Mutating a minibinder against a Cytophagales response regulator

The target is a response regulator receiver domain-containing protein from Cytophagales.

Target sequence: MNEANTVIYMADDDADDRYFMRLSLQHVYSSVTIVEAMDGPELLALLGNWSQTPKAQPIQVILLDMNMPKLNGLETLRALKANPLLRHIPAVILSTDAQPAQIAIAYQTGASQYLEKPVSYSGLDQIAQTIRSYYIANRID

Starting binder: SEEELWERLYKVAEILFGPDATQEDWRRALEELRRVRAEIERQGASARIARFARKLAELLIDPIAQ

In silico complex, binder last:
Amino acid sequence: MNEANTVIYMADDDADDRYFMRLSLQHVYSSVTIVEAMDGPELLALLGNWSQTPKAQPIQVILLDMNMPKLNGLETLRALKANPLLRHIPAVILSTDAQPAQIAIAYQTGASQYLEKPVSYSGLDQIAQTIRSYYIANRID
Amino acid sequence: SEEELWERLYKVAEILFGPDATQEDWRRALEELRRVRAEIERQGASARIARFARKLAELLIDPIAQ
């Protein structure tokens, strides 16, 4: 294939936030495939199915909203990193909480990055550019 | 119809997040968003579409220009 296959998973309970993030990611990298989940348990079920699928496309990054029902982002991250089939996948936490203690806990739990959840078009674009630069651009095809 | 209003809102979003959007595309998309929001209110359309339209407008507000 002449173009990199890029698969991203994203969990957020707000359908509008998922929609706008998808548009922003597609804006900076039009070939991206985004698998969406509305909460932690759905994300974990989708990843479980992925881990059992022969020749599944590699996952470049998981975007994980901090505030979700059932399992919040930190609890979901902990479950991801406890699973030997999934722990290698980078996970990025999106949160409205910028307190140093919360950020430290996220990194101790295995987050690759902790980013402030955007509230503007430029913020969405900046997040999308960060994801592209750090987790997508390493493909050499 | 509400379906038509959804189609107009998605088109606004796709223009604003699309490749090669020009300043004129932005201006027209923002004008269209204003018109759709007025129509949502006039028709008494669902709370769901009103919420989406409000969030789209909030994303596009320049903090200085609010």

All structures and binding outcomes here are predictions, with no experimental measurements behind them.

The first mutant, E14Y/R51T/L59D, ranked far worse than the starting design, which remained the baseline. It could not be placed reliably on the target. Binder Glu14 had only grazed target Tyr19, but Arg51 had formed salt bridges with target Asp14 and Asp16, and Leu59 had rested against target Phe20, Ser120 and Leu124. Losing a positive charge and putting a carboxylate in a greasy site were both plausible costs.

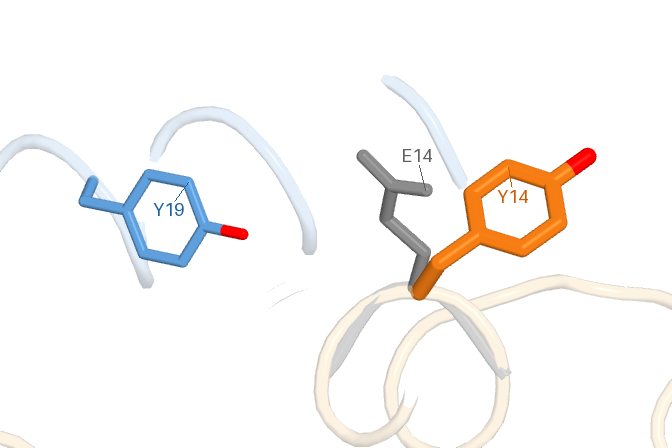
E14Y near target Tyr19, overlaid on the baseline pose, with the old side chain gray, the new one orange and target residues blue. Each close-up shows one of several predicted models, with close polar atoms joined by dashes; the text goes by what most predictions agree on, which may be fewer bonds.

Y10F/A13E/L59F was strongly disfavored by the calculation and left the binding mode uncertain. Binder Tyr10 and Ala13 had both touched target Tyr19. A larger, charged residue at position 13 may have fitted poorly, though the three mutations could not be separated.

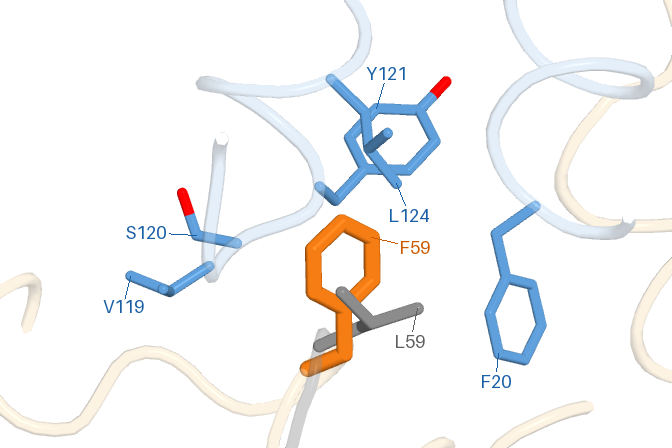
L59F overlaid on the baseline pose, with target Phe20, Tyr121 and Leu124.

P63R was predicted to weaken binding greatly. Pro63, in the binder's third helix, had made no lasting contact with the target, and the mutant gave no dependable complex, so the contacts offered no explanation.

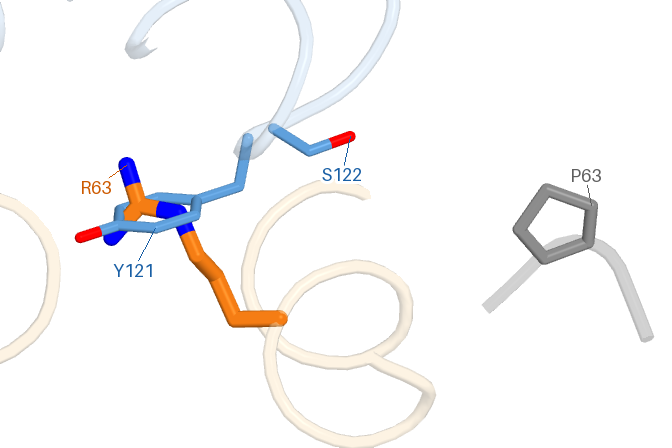
P63R overlaid on the baseline pose, beside target Tyr121 and Ser122.

K55Y/E58Q/L59V ranked far worse, again without a trustworthy pose. Binder Lys55 had paired with target Asp14 and Asp17 while lying against Phe20, and tyrosine could not supply its charge. The shorter Val59 may also have mattered, whereas Glu58 had only brushed target Val119.

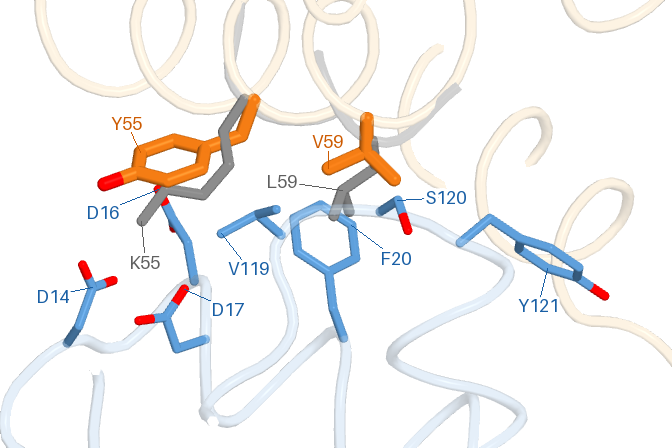
K55Y and L59V overlaid on the baseline pose, with target Asp14, Asp17 and Phe20.

The calculation favored I61A, and this mutant became the baseline. Neither isoleucine nor alanine made steady contact with the target, but the binder's neighboring Leu60 now reached target Tyr121. The smaller side chain may have let the end of the third helix settle differently.

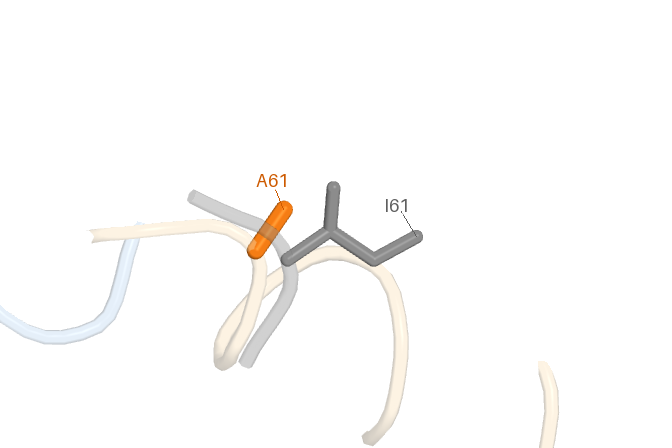
I61A, with no target residue close enough to draw.

L56Q/L59F was predicted to weaken binding sharply, and no convincing complex emerged. Both binder leucines had leaned on target Phe20. A polar glutamine probably suited that aromatic ring poorly, although it was not tested alone.

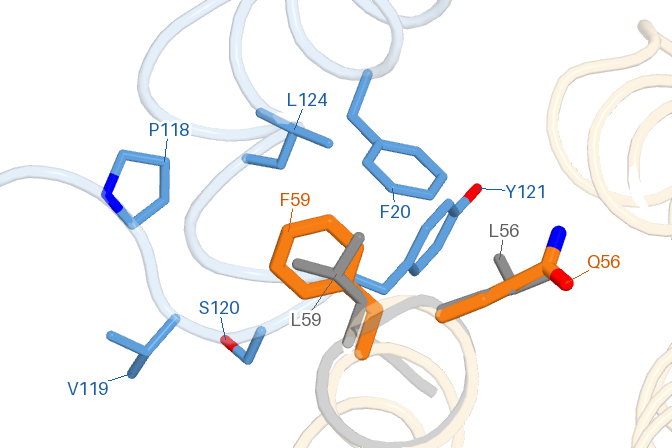
L56Q and L59F near target Phe20, Tyr121 and Leu124.

L59Y/D62F also ranked far worse, with its placement unresolved. In the baseline, binder Asp62 hydrogen-bonded to target Ser120 and Ser122, which a phenylalanine side chain cannot do. Tyr59 also brought bulk and a hydroxyl to the leucine's largely nonpolar site, so either mutation could have contributed.

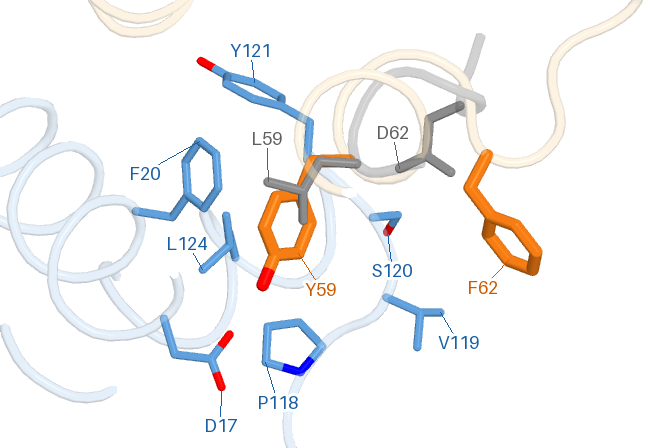
L59Y and D62F with target Phe20, Ser120 and Tyr121.

P63R, now made alongside Ala61, was predicted to strengthen binding and was carried forward. Unlike the proline, Arg63 lay against target Tyr121, and contacts around that ring shifted. Binder Leu16 and Asp62 gained packing against it, Trp26 lost contact, and Leu16 and Leu59 gave up their backbone hydrogen bonds to it. Only I61A distinguished this mutant from the earlier P63R mutant, suggesting that the arginine's benefit depended on its surroundings.

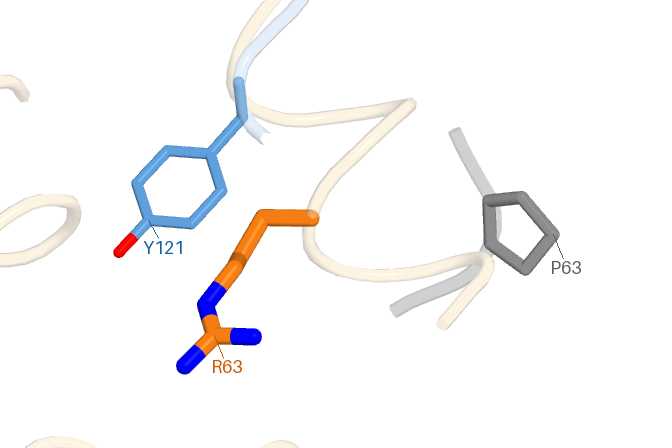
P63R beside target Tyr121, with the old binder overlaid on the new pose.

K55L was heavily disfavored and could not be positioned with confidence. In this baseline, binder Lys55 formed a salt bridge with target Asp17 and touched Phe20. Leucine offered a nonpolar surface but no charge, so this single mutation suggested that the site needed lysine's positive tip.

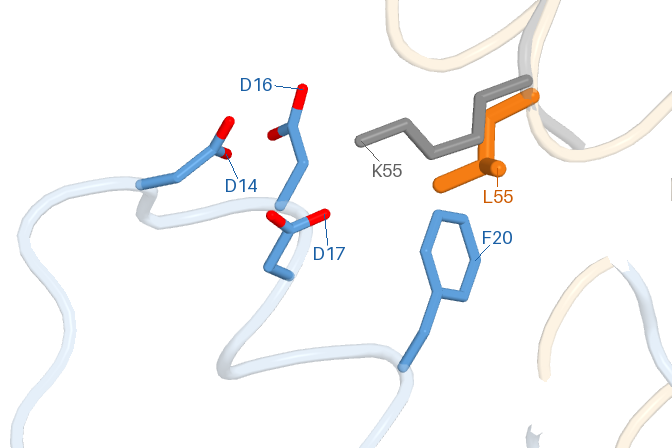
K55L overlaid on the baseline pose, with target Asp14, Asp16, Asp17 and Phe20.

R27E/R48A/R51K ranked better and became the next baseline. Binder Ala48 lost the arginine's salt bridge to target Asp16, while Lys51 reached both Asp14 and Asp16, where Arg51 had by then held only Asp16. Position 27 stayed off the interface. One well-placed lysine may have served this acidic patch better than two arginines, but no mutation could be credited individually.

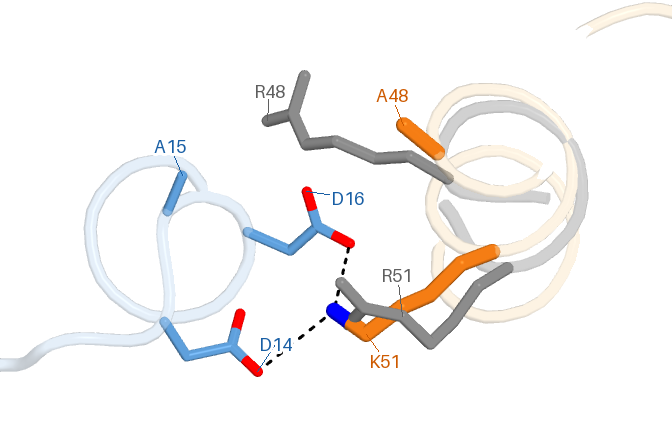
R51K and R48A beside target Asp14 and Asp16.

L59F on its own left the ranking about the same and was not kept. The binder's phenylalanine retained the contacts with target Phe20, Ser120 and Leu124 and added Tyr121, for no predicted gain. This tolerance hinted that the companion mutations had hurt the earlier Phe59 mutants, though the baseline had since changed.

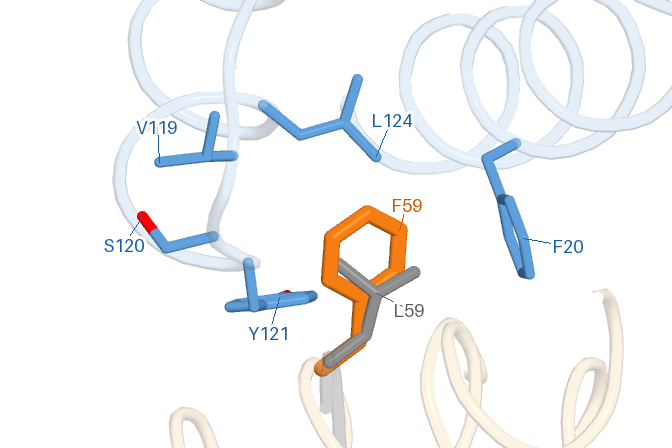
L59F among target Phe20, Ser120, Tyr121 and Leu124.

S1G/E58V was favored by the calculation and replaced the baseline. The binder's first residue remained away from the target. Val58 lightly touched target Val119, where Glu58 no longer had a steady contact, and binder Phe17 lost a contact with target Phe20. Removing a negative charge facing an acidic target may have helped, but these small contact changes did not settle the cause.

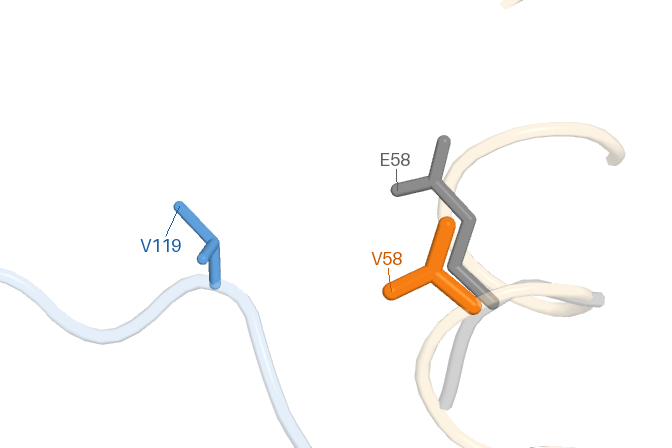
E58V next to target Val119.

E7A made essentially no difference to predicted binding, and the baseline stood. Neither side chain at this position in the binder's first helix engaged the target.

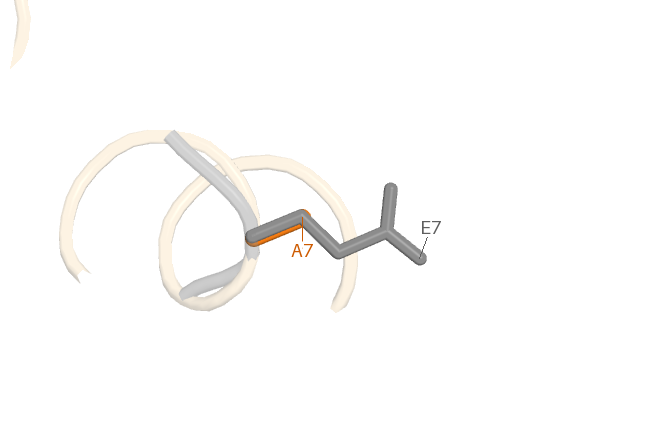
E7A, with no target residue near enough to show.

L33V ranked worse and was dropped. Position 33, in the binder's second helix, did not contact the target in either form, although binder Phe17 gained packing against target His27. The contacts did not explain the decline; valine's smaller size and lower helix propensity may have unsettled the binder's fold.

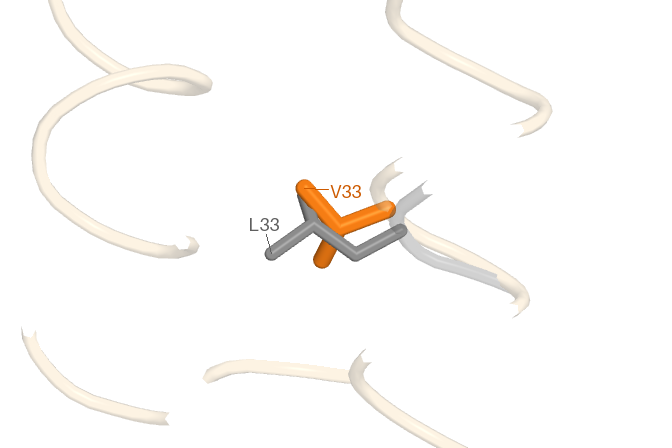
L33V, with no target residue within drawing range.

D62N was predicted to weaken binding greatly. Binder Asp62 had hydrogen-bonded to the backbone of target Tyr121 and Ser122 and to the Ser122 side chain. Asn62 lost these bonds and kept only a contact with Ser120. The two residues are nearly the same size, so the site probably needed a carboxylate, with both oxygens able to accept hydrogen bonds.

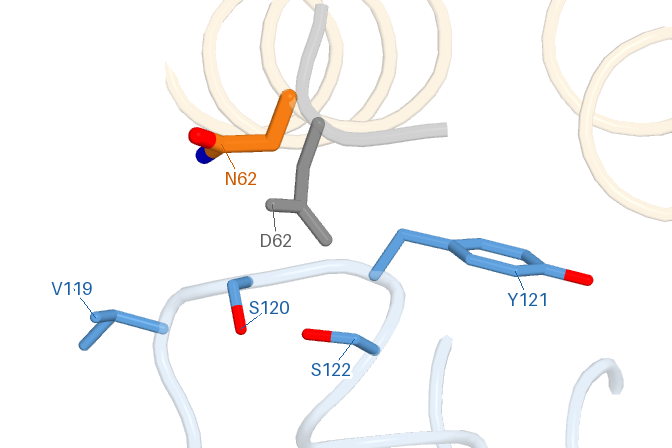
D62N beside target Ser120, Tyr121 and Ser122.

The calculation strongly disfavored L59M/R63M. Binder Met59 kept the leucine's partners and added target Tyr121, Met63 still touched Tyr121, and binder Phe17 regained target Phe20. With the contacts preserved, the cause was unclear, though the lost positive charge or methionine's flexibility might have played a part.

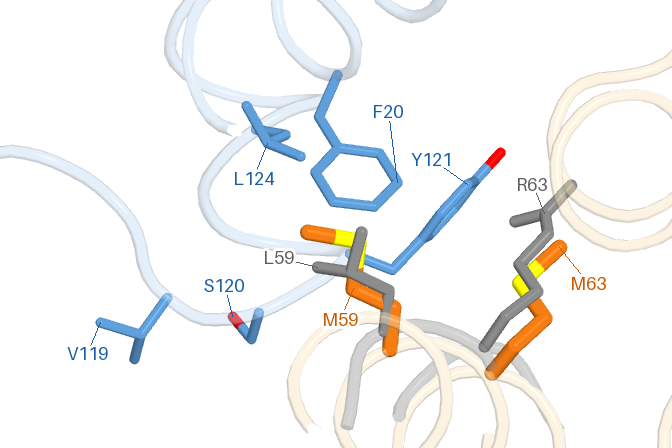
L59M and R63M with target Phe20, Tyr121 and Leu124.

Y10E/P19S/I49A ranked worse than the baseline. Binder Tyr10 had packed against target Tyr19, whereas Glu10 scarcely reached it. Binder position 19 skimmed target His27 before and after, and position 49 stayed clear of the target. Losing the aromatic contact was a likely cost, but the other mutations could have affected the fold.

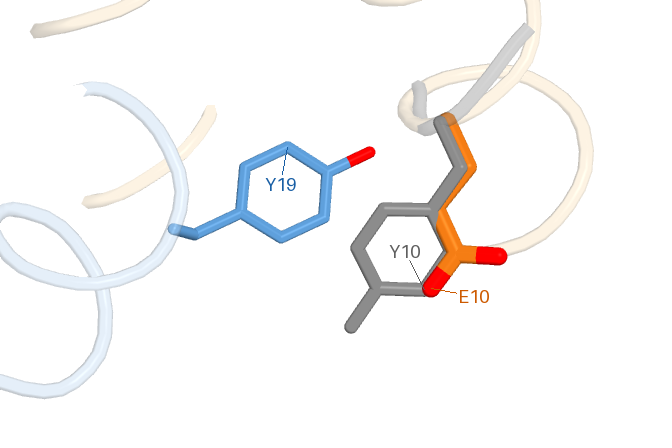
Y10E beside target Tyr19.

The best design overall was therefore the baseline established by S1G/E58V, carrying S1G/R27E/R48A/R51K/E58V/I61A/P63R. It ranked far better than the start, and its interface was predicted with confidence.

Final binder: GEEELWERLYKVAEILFGPDATQEDWERALEELRRVRAEIERQGASAAIAKFARKLAVLLADRIAQ

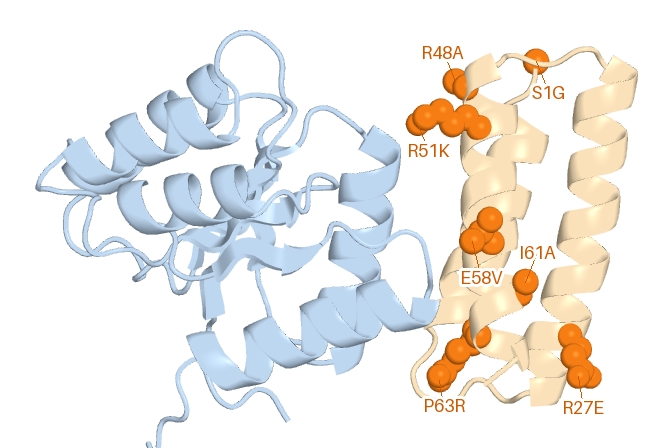
The final complex, with the target pale blue, the binder pale orange and side chains that differ from the start as orange spheres.

For this target, the predictions favor positive charge at binder positions 51 and 55, where lysines meet target Asp14, Asp16 and Asp17. Beside them, they favor nonpolar side chains: Phe52, Leu56 and Leu59 cover target Phe20, with phenylalanine also tolerated at 59. On the binder's first helix, Tyr10 and Ala13 meet target Tyr19, Leu16 meets Tyr121, and Phe17 lies against Leu23, Ser24 and Tyr121, though none was tested alone. Near the binder's C-terminus, the predictions favor Asp62 for hydrogen bonds to the backbone of target Tyr121 and Ser122, and Arg63 against Tyr121 when paired with Ala61.

The clearest things to avoid are removing the charge at binder position 55 or 62 and shortening Leu33 to valine. Polar replacements at 56 or 59 and glutamate at 10 or 13 also look unfavorable, although that evidence comes only from combined mutations.